# Minibinder variants against a PadR-family protein from Chloroflexota

The starting design was an 84-residue helical minibinder that could not be placed reliably on its target, the transcription regulator PadR N-terminal domain-containing protein from Chloroflexota.

Target sequence: MGTWPEQHWAFGGRRFSPWHQGVDAFNPFVASLLSKGGGLLPLYVMHLLSEEPRYGNEVMDLIAVRTGGQWMANPGAIYPLMNVLEQQGLIEGEWPDPRKRTIRIYKLTDDGQQEMERLKAIVRPKLEEAIEVLQVMARDLNGHEGEKAGPDEVIYL

Starting design: SAEEWVREELERVRRVARQAAREGDPEEAREILEEAEEQAREHLEALRSGVDPQRVVDEVTLASLGARMSLRLVIEAGEQARAQ

This is the structural model for those sequences.
């Protein structure tokens, strides 16, 4: 099952809660987005299929390539996920060659397009907020990354 | 209402959890359900504390989807094990 453990080392072993109000809380929405079954994978799969119909192995390859190998989907994770998305009517698959039942092409359904757009609207601002938090932490832990060339050079153009 | 929606989404999770316990690994199904029930309590507390109801609805939508997806994967694993 290619899901995050509930007590991930990056989050201090704490159970993820979007409503945690302590002074040491990270954005708990980030944690829930990365969690088992409810992470970004279903949304990202729908996004890839919104670009064009794709084979399941192509979806796996694209996830790995686009994330630089940091988000690895394998057949044991991706095909059950695709099956569940199809059961929910969000994607549909077919056998383009009936003689090769291991080659199934998937496309996003109209319901899937609508659900994907709804979820993107919810997720995108939360994802942007999470990225900001992670960038702050990365700078603090490394102490060095705040000295990029300023946008002043870019703005004048 | 947002409170009613939280309860409805939890019930949806419970239904899938019962199926996952029958058709997949009942221990794994129980663990996923326990997490979902705890999250639902937290969502209801957020509403009572005055958190914007739309924010709670958004979070419940994602949490419920995640829990049900995890439970359906438990079911799928059970189906694969039986097919062998």
């Amino acid at each position: 099952m290619g899901t995050w453990p509930e007590q991930h080392w990056a989050f201090g072993g704490r159970r993820f809660s979007p409503w945690h109000q302590g002074v040491d809380a990270f954005n708990p929405f980030v944690a829930s987005l990365l969690s088992k079954g409810g992470g970004l994978l279903p949304l990202y799969v729908m996004h890839l299929l919104s670009e064009e119909p794709r084979y399941g192995n192509e979806v796996m390859d694209l996830i790995a390539v686009r994330t630089g190998g940091q988000w690895m989907a394998n057949p044991g994770a991706i095909y059950p996920l695709m099956n569940v998305l199809e059961q929910q009517g969000l994607i549909e698959g077919e056998w383009p060659d009936p003689r090769k039942r291991t080659i199934r092409i998937y496309k996003l359904t109209d319901d899937g397009q609508q659900e994907m757009e709804r979820l993107k609207a919810i997720v995108r601002p939360k994802l942007e907020e999470a990225i900001e938090v992670l960038q702050v932490m990365a700078r603090d832990l490394n102490g060095h990354e705040g000295e990029k060339a300023g946008p002043d050079e870019v703005i004048y153009l | 209402s947002a409170e009613e929606w939280v309860r409805e989404e939890l019930e949806r999770v419970r239904r899938v959890a019962r199926q996952a316990a029958r058709e997949g690994d009942p221990e794994e199904a129980r663990e996923i359900l326990e997490e979902a029930e705890e999250q639902a309590r937290e969502h209801l507390e957020a509403l009572r504390s005055g958190v914007d109801p739309q924010r709670v609805v958004d979070e419940v939508t994602l949490a419920s989807l995640g829990a049900r997806m995890s439970l359906r994967l438990v079911i799928e694993a059970g189906e694969q094990a039986r097919a062998q």

All structures and shifts in binding described here were computed, and none was checked by experiment. Each design was made from and compared with the reference, the best sequence up to that point.

## Design 1: E28A and R72P

With E28A in helix 2 and R72P in helix 3, predicted affinity fell. Neither this design nor the start had a dependable position on the target, so contacts offered no explanation. Proline lacks the backbone NH that helical hydrogen bonding needs and may have disturbed helix 3, but its effect was not separated from that of E28A. The start remained the reference.

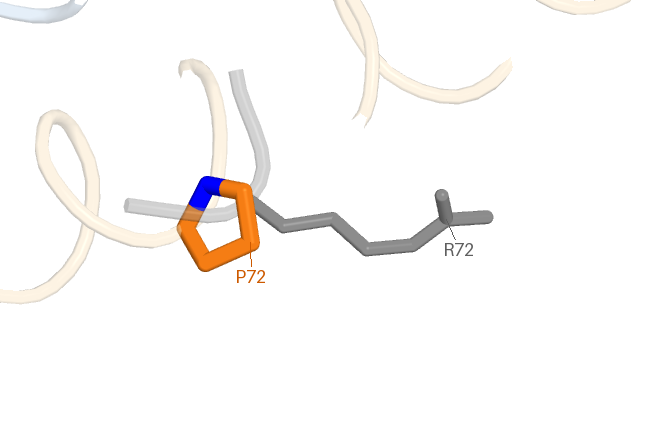
R72P with the old binder laid onto the new pose, the old side chain gray and the new one orange; target residues, blue in close-ups, are too distant to appear here. Throughout, dashed lines are the polar contacts of just the one model drawn; the text goes by what most predictions agree on, which may be fewer bonds.

## Design 2: E59D and L65K

The helix 3 replacements E59D and L65K were favored by the calculation. The binder now had a defined position, with Asp59 forming a salt bridge to target Lys126. Binder Lys65 paired with target Glu115 and lay against Leu119, though close to the like charge of Arg118. Complementary charges may have helped anchor the helix, but neither replacement could be credited alone. Both were carried into the new reference.

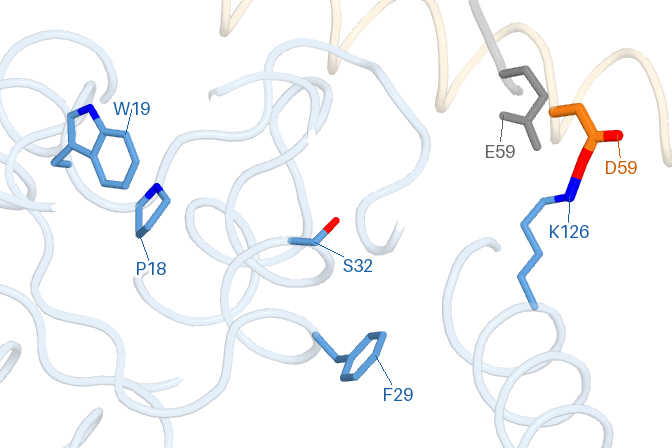
E59D, shown with target Pro18, Trp19, Phe29, Ser32 and Lys126.

## Design 3: I32K and K65W

Combining I32K in helix 2 with K65W in helix 3 raised predicted affinity greatly. Binder position 32 made no lasting contact with the target in either form. Trp65 gave up lysine's salt bridge but hydrogen-bonded to the same target residue, Glu115, and extended the packing from Leu119 to Pro42 and Met46. The positive charge beside target Arg118 disappeared, and binder Met69 gained contact with target Leu85.

A broad indole ring covering nonpolar surface seemed the likelier source of the gain, although I32K was not tested separately. The reference took on both replacements.

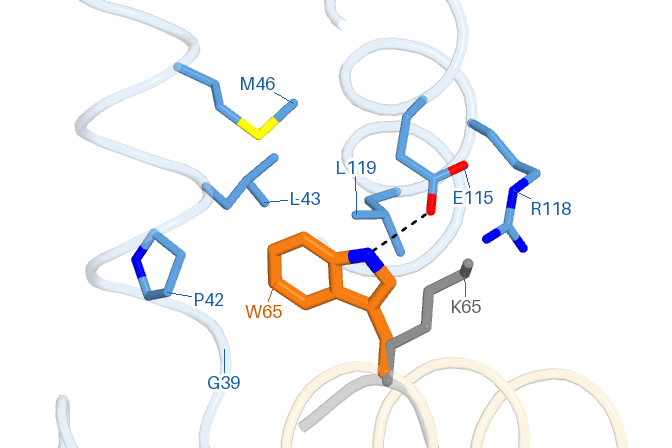
K65W among target Gly39, Pro42, Leu43, Met46, Glu115, Arg118 and Leu119.

## Design 4: L73F

L73F, in helix 3, left predicted affinity essentially unchanged. Binder Leu73 had rested against target Pro80, Leu81 and Val84, whereas phenylalanine kept only Pro80. Elsewhere, binder Trp65 gained a hydrogen bond to the backbone of target Gly39, which may have offset the narrower packing. The ring brought no net advantage, and the reference kept leucine.

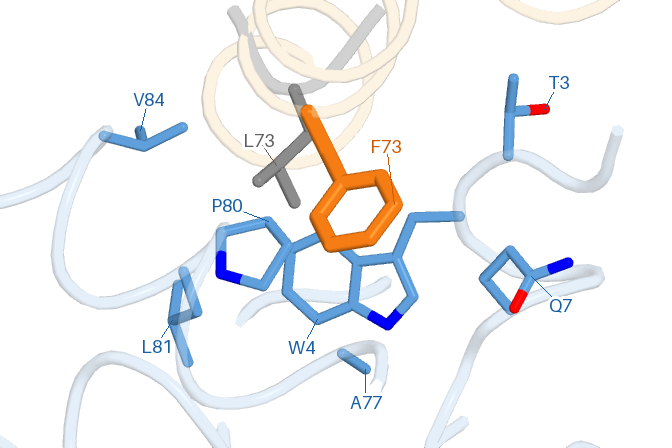
L73F with target Thr3, Trp4, Gln7, Ala77, Pro80, Leu81 and Val84.

## Design 5: T61V and L73Y

The design carrying T61V and L73Y, both in helix 3, was predicted to bind more weakly. Binder Val61 touched target Ile122, as threonine had. Tyr73, like phenylalanine, kept target Pro80 and lost Leu81 and Val84, while binder Arg55 came near the positive charge of target Lys126. A flat ring with a polar hydroxyl may have suited this nonpolar patch less well than leucine, though T61V could also have contributed. Neither replacement was kept.

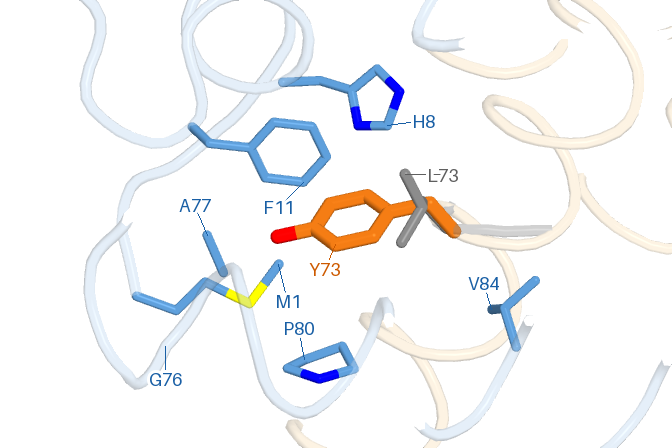
L73Y with the old binder laid onto the new pose, showing target residues including Gly76, Ala77, Pro80 and Val84.

## Design 6: L62M and R72I

After L62M and R72I in helix 3, predicted affinity was much lower. Binder Leu62 had lain against target Val123 and Lys126, and methionine retained only Val123. Ile72 preserved arginine's packing with target Val84 and Gln88 but could not supply its hydrogen bond to Gln88. Binder Glu76 also lost contact with target Asn83, while Trp65 gained the bond to the target Gly39 backbone. Losses at separate points along the helix may have added up, in unknown shares. The reference stayed as it was.

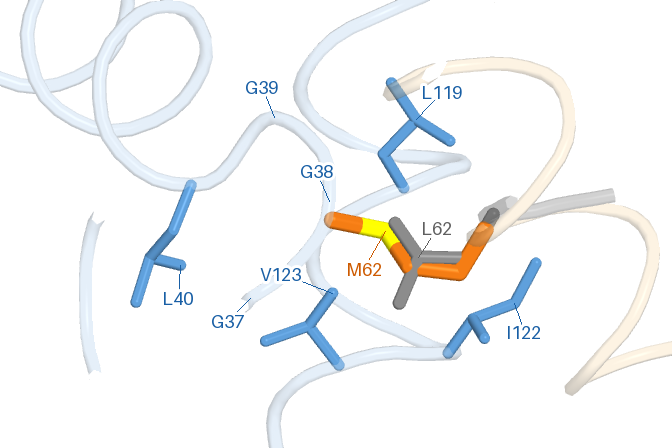
L62M beside target Gly37, Gly38, Gly39, Leu40, Leu119, Ile122 and Val123.

## Design 7: W65V

The single replacement W65V had a negative predicted effect. From helix 3, valine still reached target Leu119, but the packing against Pro42 and Met46 and the hydrogen bond to Glu115 were gone. This suggested that nonpolar character alone was insufficient here, and that the reach of the indole mattered. Trp65 was retained.

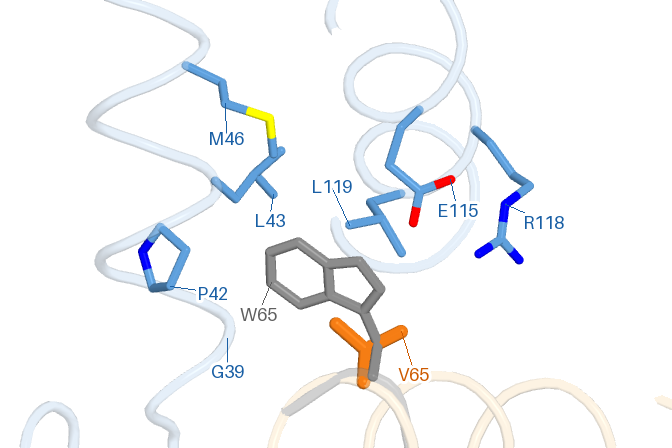
W65V, with target Gly39, Pro42, Leu43, Met46, Glu115, Arg118 and Leu119 around it.

## Design 8: D59P and E79Y

D59P and E79Y, toward opposite ends of helix 3, were strongly disfavored by the calculation. In the reference, Asp59 had formed a salt bridge with target Lys126, and Glu79 had only grazed target Gln87. The variant could no longer be positioned with confidence, so its contacts were unknown. Proline was the more plausible cause, since it removed a charge and could distort the helix, but this pair alone could not establish that. Both replacements were dropped.

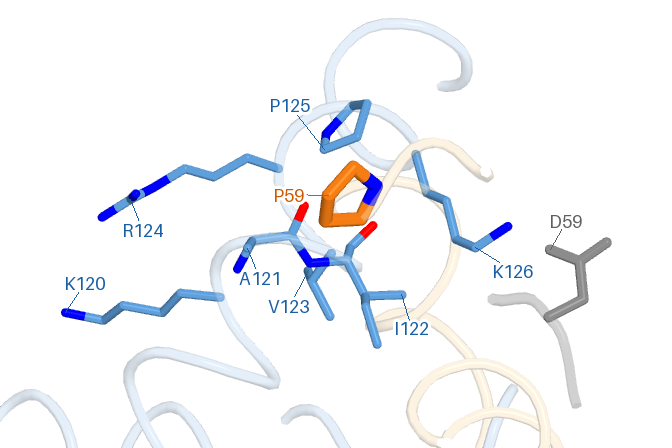
D59P with the variant laid onto the earlier design's pose, alongside target Lys120 through Lys126.

## Design 9: D58W

With D58W in helix 3, predicted affinity fell sharply. Aspartate and tryptophan both contacted target Ile122, so the contacts did not account for the loss. The bulky ring may have been hard to accommodate, or the acid may have been useful near a target helix carrying Arg118 and Lys126. The reference kept Asp58.

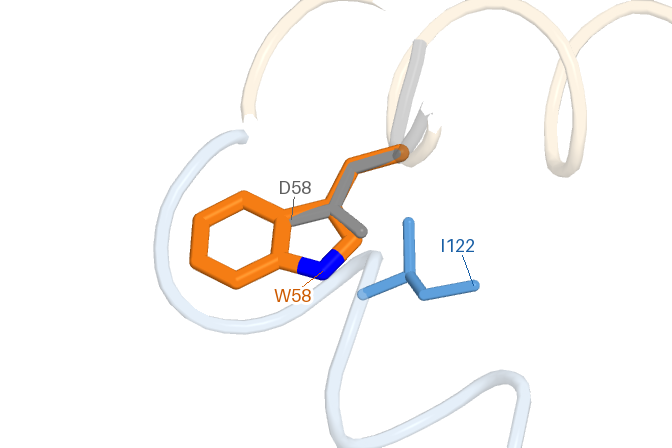
D58W and target Ile122, with the old binder laid onto the new pose.

## Design 10: D59P

On its own, D59P gave a much lower predicted affinity. The carboxylate that had paired with target Lys126 was removed, and the binder again lacked a reliable placement. Proline was therefore enough to cause a large loss without E79Y, although the missing salt bridge could not be distinguished from possible damage to helix 3. Asp59 stayed.

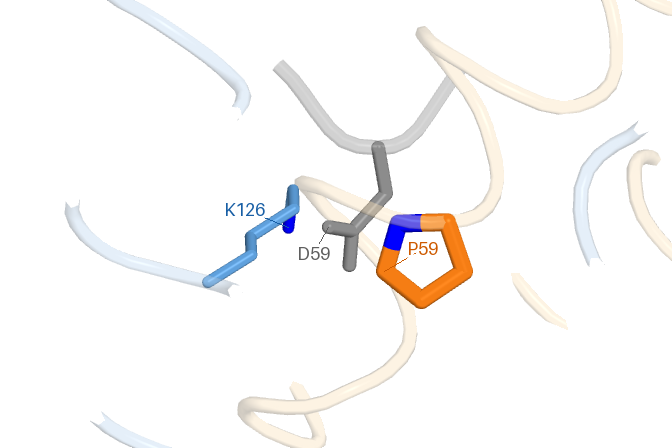
D59P and target Lys126, with the variant laid onto the earlier design's pose.

## Design 11: S70T and R72T

Introducing S70T and R72T into helix 3 lowered predicted affinity. Binder Ser70 had made no persistent contact, and threonine merely brushed the target loop at Gly37 and Gly38. Thr72 kept target Val84 but lost both packing and hydrogen bonding with Gln88. Binder Glu76 also lost its contact with target Asn83 and its hydrogen bond to Gln87.

As with isoleucine, a short, beta-branched side chain at position 72 may have served this partly polar surface poorly, although neither was tested alone. The reference was unchanged.

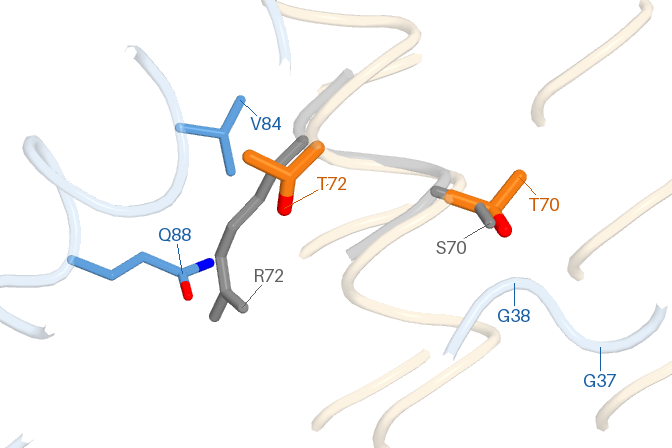
R72T and S70T with target Gly37, Gly38, Val84 and Gln88.

## Design 12: M69L and E79L

For M69L with E79L, both in helix 3, the predicted effect was negative. Binder Leu69 kept methionine's contacts with target Pro42, Leu81 and Val84 but did not reach Leu85. Leu79 lost glutamate's faint contact with target Gln87. Methionine's longer, flexible chain may have fitted the nonpolar surface better, and a leucine left without a partner at position 79 may have carried its own cost. Neither went forward.

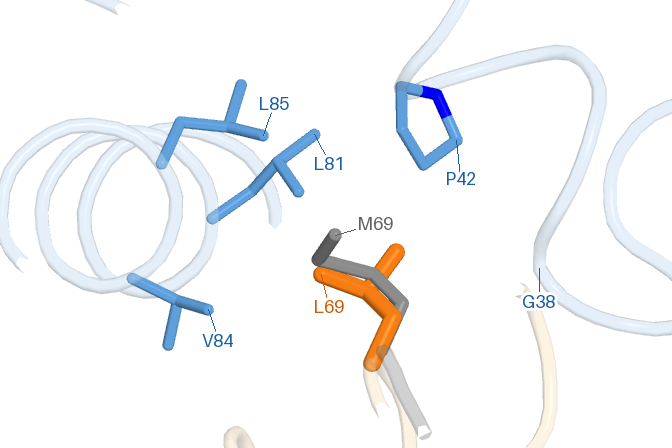
M69L among target Gly38, Pro42, Leu81, Val84 and Leu85.

## Design 13: D59E and L62P

With D59E and L62P in helix 3, the binder was predicted to bind far more weakly. Glu59 preserved the salt bridge to target Lys126 and also lay against that residue. Pro62 touched target Ile122 and Val123, where leucine had touched Val123 and Lys126. These modest changes explained little of so large a loss. Strain from proline within the helix was a reasonable inference, though a cost from the longer acid could not be excluded. Both were discarded.

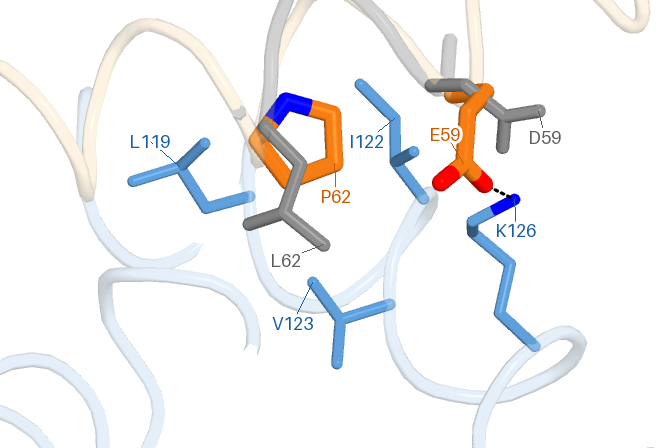
L62P and D59E beside target Leu119, Ile122, Val123 and Lys126.

## Design 14: R72Y

With R72Y in helix 3, predicted affinity rose. Tyrosine reproduced arginine's interactions, resting against target Val84 and Gln88 and hydrogen-bonding to Gln88. Binder Trp65 gained the hydrogen bond to the target Gly39 backbone, while binder Met69 lost contact with target Leu85.

The contacts did not clearly explain the gain, since the Gly39 bond had also appeared in designs that did not improve. A rigid ring with a polar tip may have met the same partners at a lower cost in flexibility than arginine. This design became the reference.

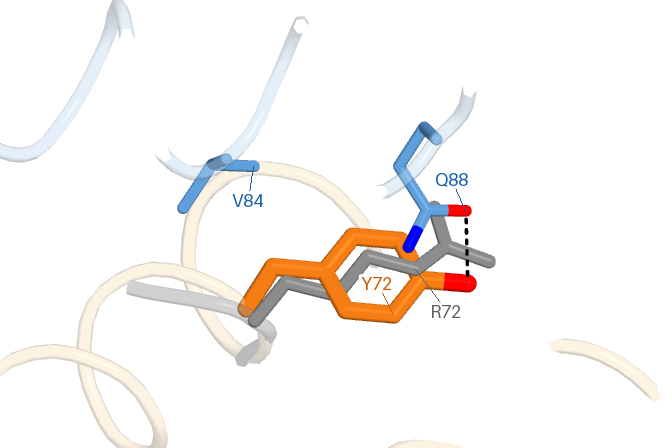
R72Y with target Val84 and Gln88.

## Design 15: W65Y

W65Y, in helix 3, had a strongly negative predicted effect. In the reference, binder Trp65 had covered target Gly39, Pro42, Met46, Leu90 and Leu119 and hydrogen-bonded to the Gly39 backbone. Tyrosine retained only the packing with Pro42 and Leu119. Together with the valine result, this suggested that the site needed the size and hydrogen-bonding geometry of an indole, which a smaller aromatic ring could not supply. Trp65 was kept.

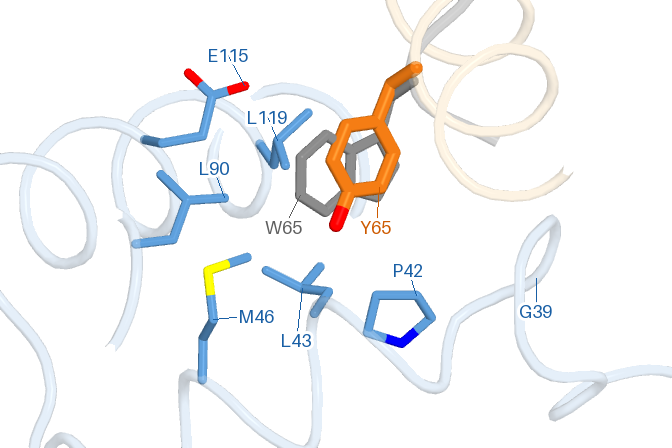
W65Y among target Gly39, Pro42, Leu43, Met46, Leu90, Glu115 and Leu119.

## The final design

Design 14 ranked highest overall and was predicted to bind far more tightly than the start, with a confidently modelled interface. It differed from the start by I32K, E59D, L65W and R72Y.

Final sequence: SAEEWVREELERVRRVARQAAREGDPEEAREKLEEAEEQAREHLEALRSGVDPQRVVDDVTLASWGARMSLYLVIEAGEQARAQ

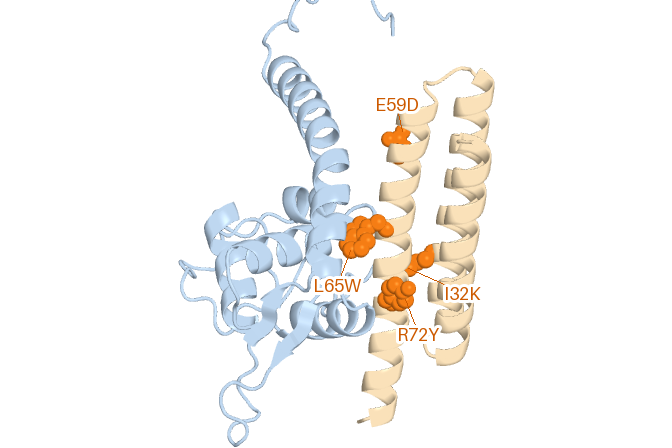
The whole final complex, with the target pale blue, the binder pale orange and the side chains that differ from the start as orange spheres.

## What the predictions favored for this target

The predictions favored one face of binder helix 3, with a nonpolar center and polar groups at either end. The clearest side-chain preference was tryptophan at position 65, spanning target Pro42, Met46, Leu90 and Leu119 and bonding to the Gly39 backbone. At position 72, tyrosine was preferred to arginine, and both combined packing against target Val84 with a hydrogen bond to Gln88.

At one end, binder Asp59 paired with target Lys126, and binder Arg55, which was never varied, with target Glu129. Binder Asp58, Thr61 and Leu62 gathered around target Ile122, with Leu62 also reaching Val123 and Lys126. Further along, binder Met69 met target Pro42, and Leu73 covered target Pro80, Leu81 and Val84; phenylalanine at position 73 was tolerated without benefit. Binder Glu76, also never varied, hydrogen-bonded to target Asn83. The support for Thr61, Leu62 and Met69 came only from paired replacements and was less certain.

The calculation disfavored proline in the binding helix, valine or tyrosine in place of Trp65, and tryptophan at position 58. Designs with a short, branched residue at 72 or tyrosine at 73 also had lower predicted affinity, though each carried a second replacement.